# Minibinder mutations against an archaeal HEPN domain-containing protein

The target is a HEPN domain-containing protein from Archaea.

Target sequence: MEFLKENAEYFERKAHEAINEKPRFVLFFVEQSLQLYVKYILARVLEDYPRTHRLRILFQELSKVDENASEFYEEYSDVMDLIEEAYITARYLGKEYSEKSAKRALEVLSRFKERFGKWLASA

Starting binder sequence: MTRDELVDAVRRDPEAAFDALQDKFERRMGRLGRDPTREERERFERDMDELIDVMAEVFEAEAAQ

The predicted pose of the binder on its target:
Amino acid sequence: MEFLKENAEYFERKAHEAINEKPRFVLFFVEQSLQLYVKYILARVLEDYPRTHRLRILFQELSKVDENASEFYEEYSDVMDLIEEAYITARYLGKEYSEKSAKRALEVLSRFKERFGKWLASA
Amino acid sequence: MTRDELVDAVRRDPEAAFDALQDKFERRMGRLGRDPTREERERFERDMDELIDVMAEVFEAEAAQ
């Protein structure tokens, strides 16, 4: 189970590295990181998790564990649509996203970790 | 797999190449029912780093055409 969190942390590092070097990858790496953090929480709490890559579905499952998940998703729904699009269109990695959108995606990841930090701490 | 073979895989379907590496690791850990060793973690990250570098290289080459 810990490997899900470790993989999420790997992609989080890649996202931060990408803003300066490979900005086109930032949303893609943020999507991977969020997906894995949510899977980690679900695996830790429910001992199972959906094998989907769809953030909407993962956040729906997370809301069964923590009601703040639905509120978080709706609060950032505009950026969440862009983040999920980046995963779905990974084969079109040449699609350009604005620097503003990339920075917003990193903010979403940071805010997620703050809001759900109690679930991400080691037991 | 050689780097040339990885480049070819990424050119054919970059999403599938990316998903295959990550999903394979995830399924392996699920089958074993344990967390990876430090060596397994480091190998996964090296393999993923190489894949990401290849993806960036392929995309840059295609954008220049």

All structures here are predictions, and every binding outcome is inferred from them rather than measured.

## 1. M29V

Binder Met29, in helix 2, rests against target Phe3. With valine there, predicted binding is improved, and this candidate becomes the incumbent.

Val29 keeps the Phe3 contact, while binder Arg31 in the following loop gains a salt bridge to target Asp48 and both packs against and hydrogen-bonds to Tyr49. The shorter side chain may let the loop settle against the target.

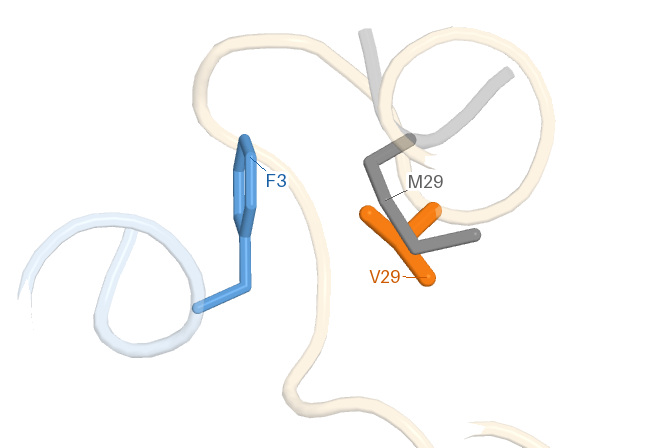
M29V beside target Phe3, with the old side chain in gray, the new one in orange and the target in blue. Each close-up shows one of several predicted models, with close polar atoms joined by dashes; some don't hold up in repeat predictions, and the text doesn't count them.

## 2. L32E

Glutamate replaces binder Leu32, a loop residue lying against target Ala43 and Glu47. Predicted binding is reduced.

Glu32 finds no lasting partner, and binder Arg31 lets go of target Asp48 and Tyr49. Leucine's nonpolar bulk probably helps hold the loop in place.

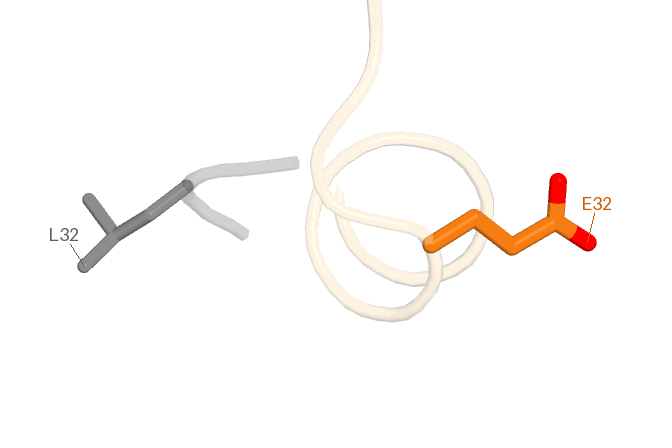
L32E, with the old binder overlaid on the new pose.

## 3. A61E

Binder Ala61, in helix 3, has no persistent target contact. Mutating it to glutamate leaves predicted binding essentially unchanged, and the incumbent stays.

Glu61 does not engage the target either, which likely explains why the added charge matters little.

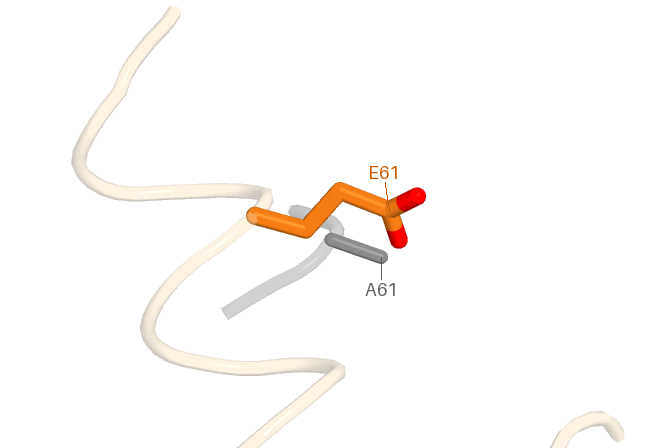
A61E on the binder, with no target residue near enough to show.

## 4. A56K

This candidate puts lysine in place of binder Ala56, which touches target Phe25 from helix 3. Predicted binding is about the same, so the mutation is not kept.

Lys56 retains that contact and adds a salt bridge to target Glu21. The ion pair may barely repay the cost of shedding water and restraining a flexible side chain.

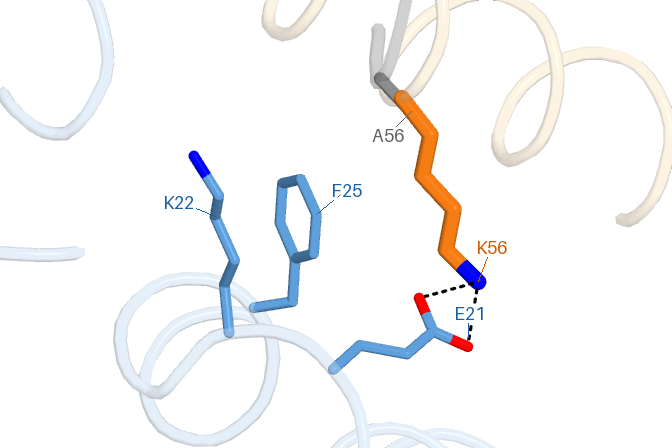
A56K with target Glu21, Lys22 and Phe25.

## 5. M55I

In helix 3, binder Met55 lies against target Phe25 and Phe28. Isoleucine at this position reduces predicted binding.

Ile55 still meets target Phe25 but trades Phe28 for Leu93, and binder Phe59 loses target Ala90. Flexible, unbranched methionine probably fits these aromatic rings better.

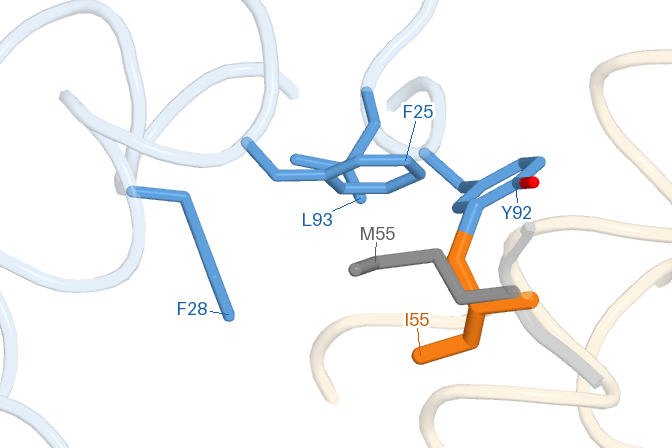
M55I among target Phe25, Phe28, Tyr92 and Leu93.

## 6. R41G

Binder Arg41, in helix 3, lies along target Glu6, forms a salt bridge with it and hydrogen-bonds to Asn7. When it becomes glycine, predicted binding is sharply reduced.

All those contacts vanish, as do the polar bonds from binder Arg31 to target Asp48 and Tyr49. Losing both packing and polar bonds at position 41 is the likely cause, and glycine may also loosen the helix.

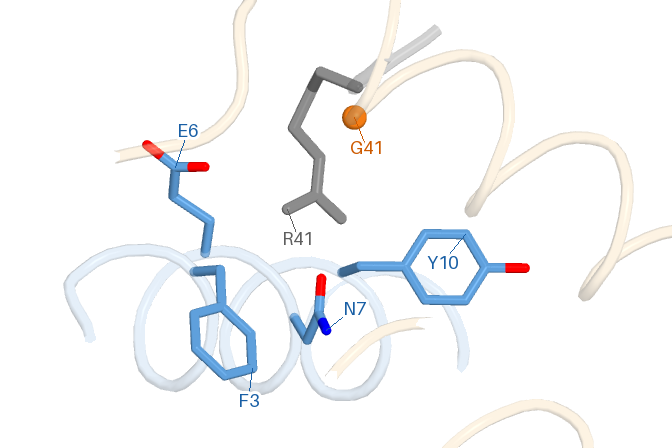
R41G with target Phe3, Glu6, Asn7 and Tyr10.

## 7. Q22S

Serine replaces binder Gln22, a helix 2 residue that touches target Phe11 and hydrogen-bonds to Gln32. The result is reduced predicted binding.

Ser22 holds neither partner. Although still polar, it appears too short to span the gap.

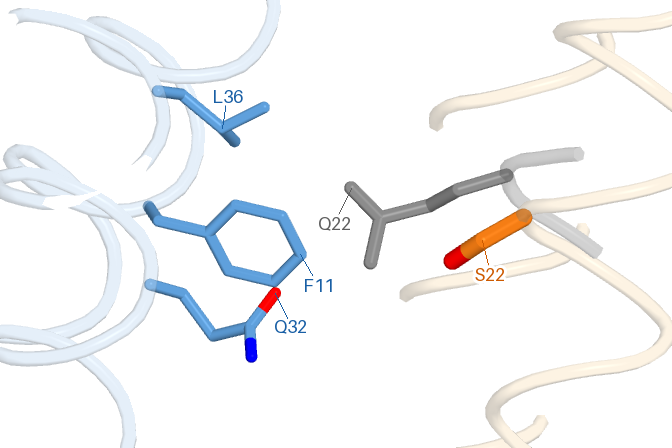
Q22S near target Phe11, Gln32 and Leu36.

## 8. F25I

The binder's own Phe25, in helix 2, sits against target Phe3 and here becomes isoleucine. Predicted binding is greatly reduced.

Ile25 only grazes target Asn7, and binder Arg31 loses target Asp48 and Tyr49. The contact between aromatic rings probably anchors this end of the interface, and the smaller side chain cannot reproduce it.

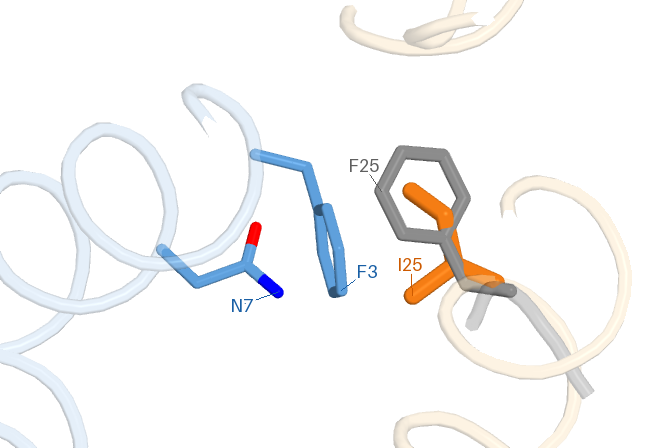
Binder mutation F25I with target Phe3 and Asn7.

## 9. R31N

From the loop, binder Arg31 forms a salt bridge with target Asp48, hydrogen-bonds to the Tyr49 backbone, and rests against Tyr49 and the similarly charged Arg51. Changing it to asparagine reduces predicted binding.

Asn31 makes no lasting contact. Binder Leu32 also leaves target Ala43 and Glu47, and binder Gly33 loses its backbone hydrogen bond to target Met1, suggesting that the loop's contacts depend on one another.

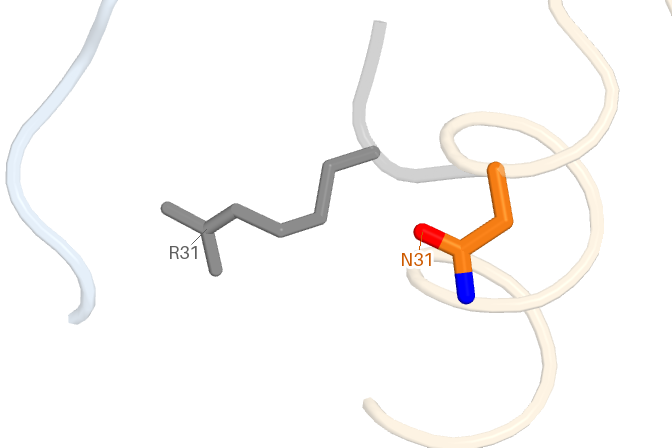
R31N, with the old binder superimposed on the new pose.

## 10. R41K

Lysine preserves the positive charge of binder Arg41, the partner of target Glu6 and Asn7. Predicted binding is reduced in this candidate.

Lys41 touches Glu6 but forms neither the salt bridge nor the Asn7 hydrogen bond. Charge alone seems insufficient without arginine's reach and its broad, hydrogen-bonding guanidinium group.

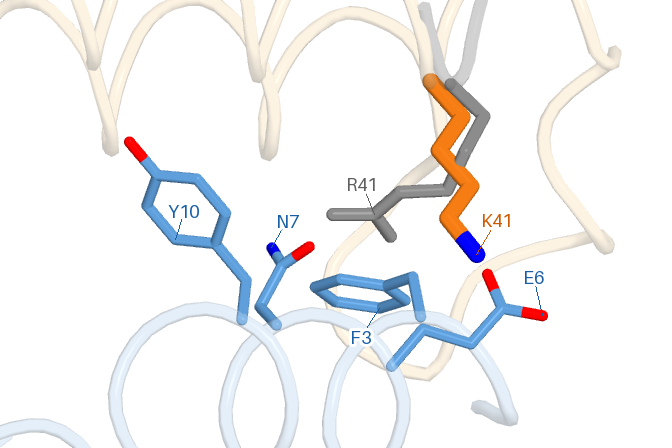
R41K beside target Phe3, Glu6, Asn7 and Tyr10.

## 11. L32S

Binder Leu32, which contacts target Ala43 and Glu47, becomes a small, polar serine. This reduces predicted binding.

Ser32 disengages, and binder Arg31 again loses target Asp48 and Tyr49. Since neutral serine behaves like glutamate, lost leucine packing is a likelier explanation than charge repulsion.

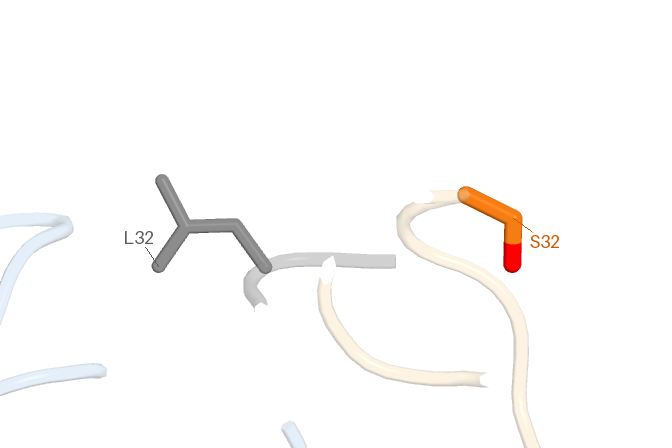
L32S, with the old binder aligned to the new pose.

## 12. P14I

Binder Pro14, in helix 2, nestles against target Ala90 and Arg91. With isoleucine in its place, predicted binding is strongly reduced.

Ile14 has no stable partner, and even the distant binder Arg31 releases target Asp48 and Tyr49. Proline's compact ring and constrained backbone may help seat the whole helix.

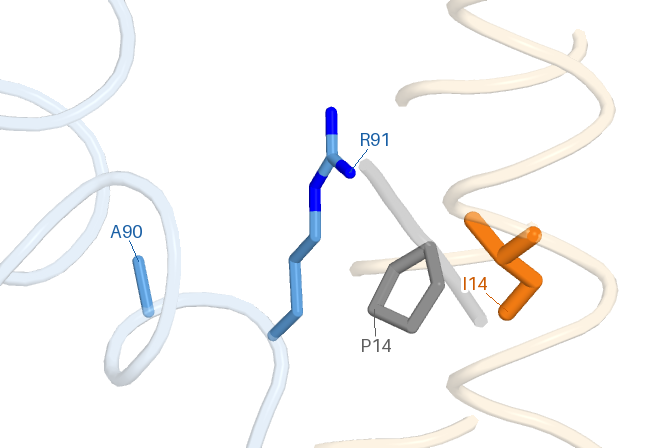
P14I with target Ala90 and Arg91.

## 13. E15R

This mutation reverses the charge of binder Glu15, which touches target Tyr87 from helix 2. Predicted binding is improved, making M29V+E15R the incumbent.

Arg15 touches the same tyrosine and gains no salt bridge, while binder Phe59 loses target Ala90. The contacts do not explain the gain.

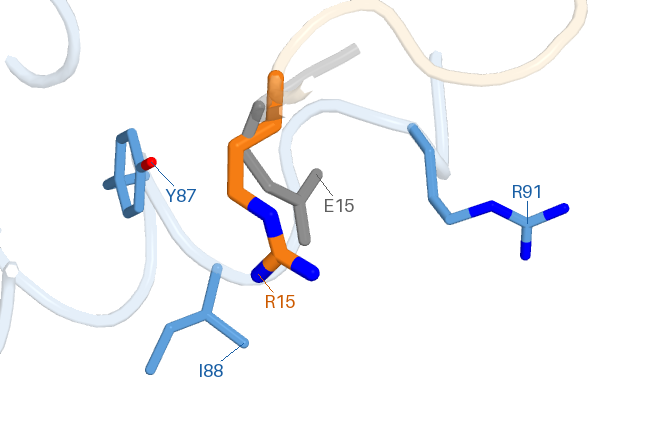
E15R near target Tyr87, Ile88 and Arg91.

## 14. D19T

Threonine replaces binder Asp19, a helix 2 residue hydrogen-bonded to target Tyr87. Against the new incumbent, predicted binding is reduced.

Thr19 merely brushes Tyr87, and binder Arg31 loses its polar bonds to target Asp48 and Tyr49. Aspartate's carboxylate is probably the better acceptor for the tyrosine hydroxyl.

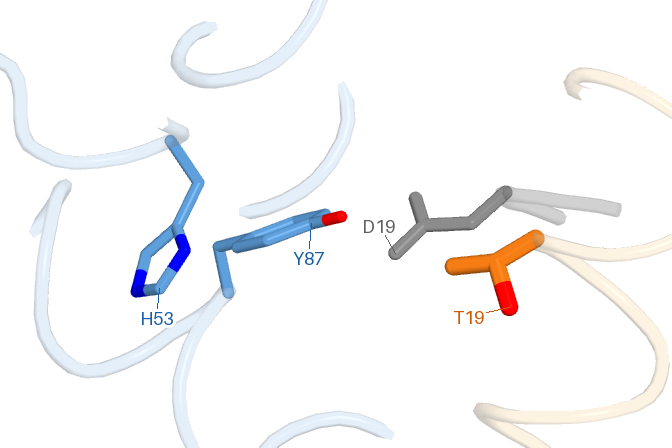
D19T with target His53 and Tyr87.

## 15. R41I

Here nonpolar isoleucine takes the place of binder Arg41, which bonds to target Glu6 and Asn7. The candidate shows reduced predicted binding.

Ile41 leans on Glu6 without either polar bond, and contacts shift elsewhere, with binder Gln22 now bonding to target Asn7. Like lysine, isoleucine costs less than glycine, perhaps because some packing survives.

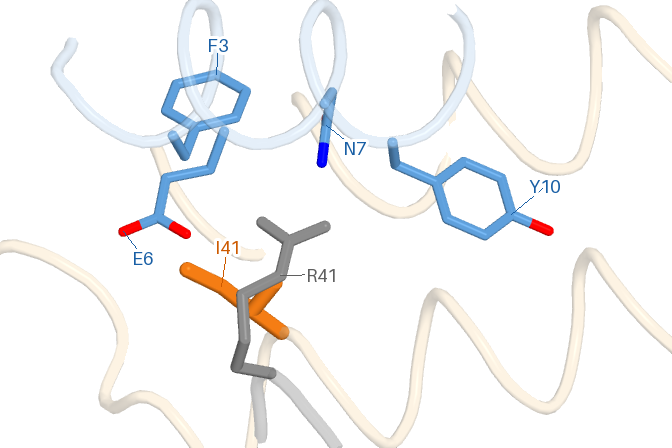
R41I alongside target Phe3, Glu6, Asn7 and Tyr10.

## 16. M48I

Binder Met48, in helix 3, fits against target Tyr10 and Phe11. Mutation to isoleucine greatly reduces predicted binding.

Ile48 keeps both partners, although binder Ile52 loses target Tyr10 and helix 2 picks up contacts. These changes hardly account for so large a drop; branching near the backbone may spoil the fit against the rings.

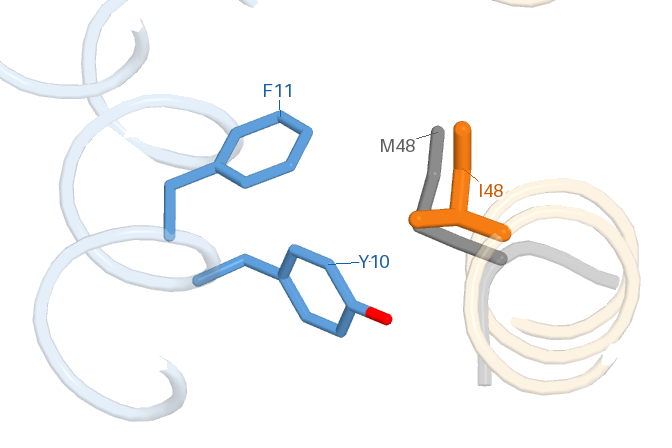
M48I with target Tyr10 and Phe11.

## 17. D49H

In helix 3, binder Asp49 touches and hydrogen-bonds to target Tyr10 and forms a salt bridge with Lys14. When histidine replaces it, predicted binding is reduced.

His49 retains only the hydrogen bond from its backbone to Tyr10. A small acidic side chain seems better suited to the neighboring hydroxyl and positive charge.

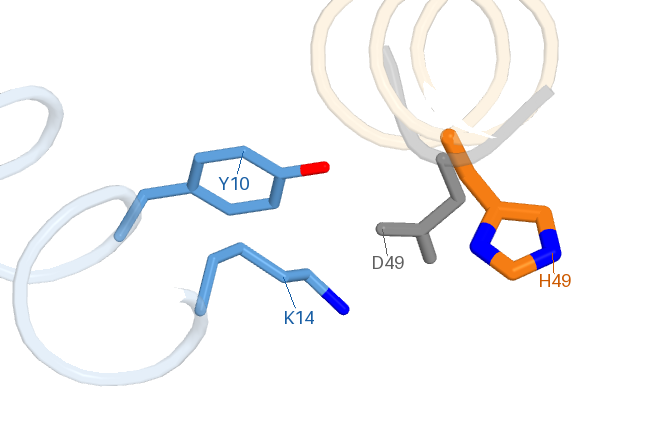
D49H beside target Tyr10 and Lys14.

## 18. A56L

Leucine adds nonpolar bulk at binder Ala56, next to target Phe25. Predicted binding is effectively unchanged, and the incumbent keeps alanine.

Leu56 reaches target Lys22 as well as Phe25, amid gains and a loss elsewhere. As with lysine, the position appears to have room for a larger side chain without rewarding it.

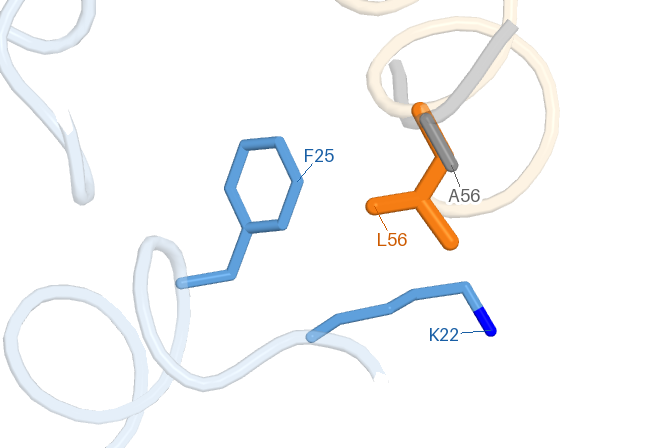
A56L with target Lys22 and Phe25.

## 19. R31H

Histidine replaces binder Arg31, which bonds to target Asp48 and Tyr49 and lies against Arg51. The mutation reduces predicted binding.

His31 has no lasting contact, and binder Leu32 loses target Met1 and Glu47. Like asparagine, histidine probably lacks the length and dependable positive charge that secure the loop.

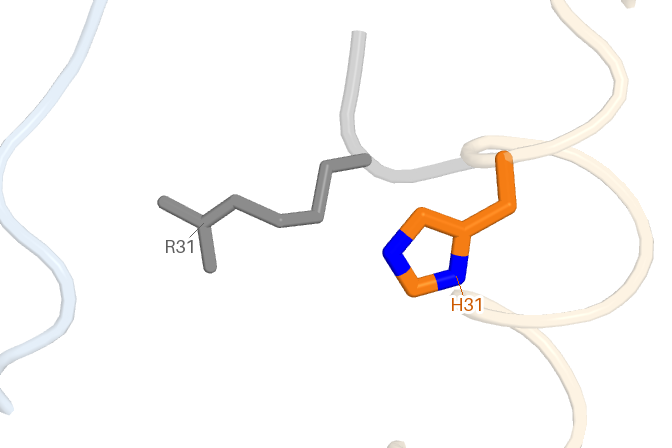
R31H, with the old binder overlaid on the new pose.

## Final design

The best design overall is M29V+E15R. Its predicted binding is improved over the start, and its interface is modelled with confidence.

Final binder sequence: MTRDELVDAVRRDPRAAFDALQDKFERRVGRLGRDPTREERERFERDMDELIDVMAEVFEAEAAQ

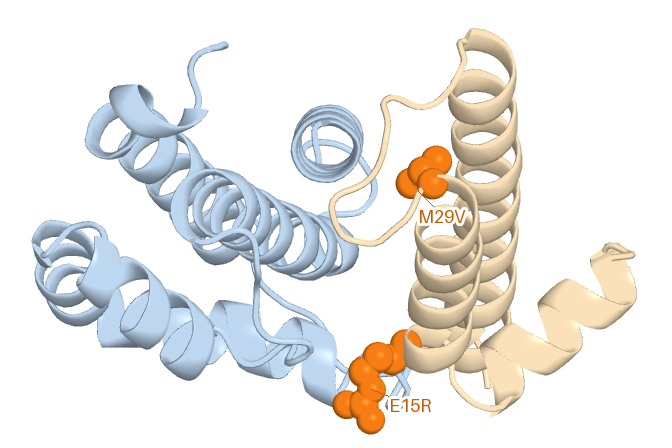
The final complex, with the target in pale blue, the binder in pale orange and the side chains changed by M29V+E15R as orange spheres.

## What the target wants from a binder

The predictions favor well-fitted nonpolar side chains against the target's aromatic residues. Target Phe3 is best served by an aromatic ring at binder position 25 and a compact valine at 29. Flexible methionines are favored at binder position 48, against target Tyr10 and Phe11, and at 55, against target Phe25.

The favored polar contacts depend on reach and geometry: binder Arg41 with target Glu6 and Asn7, binder Asp49 with target Tyr10 and Lys14, and binder Asp19 with target Tyr87. Binder Gln22 has the length to reach target Phe11. In the binder's loop, Arg31 and nonpolar Leu32 appear to work together against target Ala43 and Glu47 through Tyr49. The predictions also favor keeping binder Pro14 and, for unclear reasons, arginine over glutamate at 15.

They disfavor isoleucine at binder positions 14, 25, 48 and 55, shortening Gln22, and giving up the charged contacts or the loop leucine. The largest predicted losses come from P14I, F25I, R41G and M48I, while the mutations tried at binder positions 56 and 61 make little difference.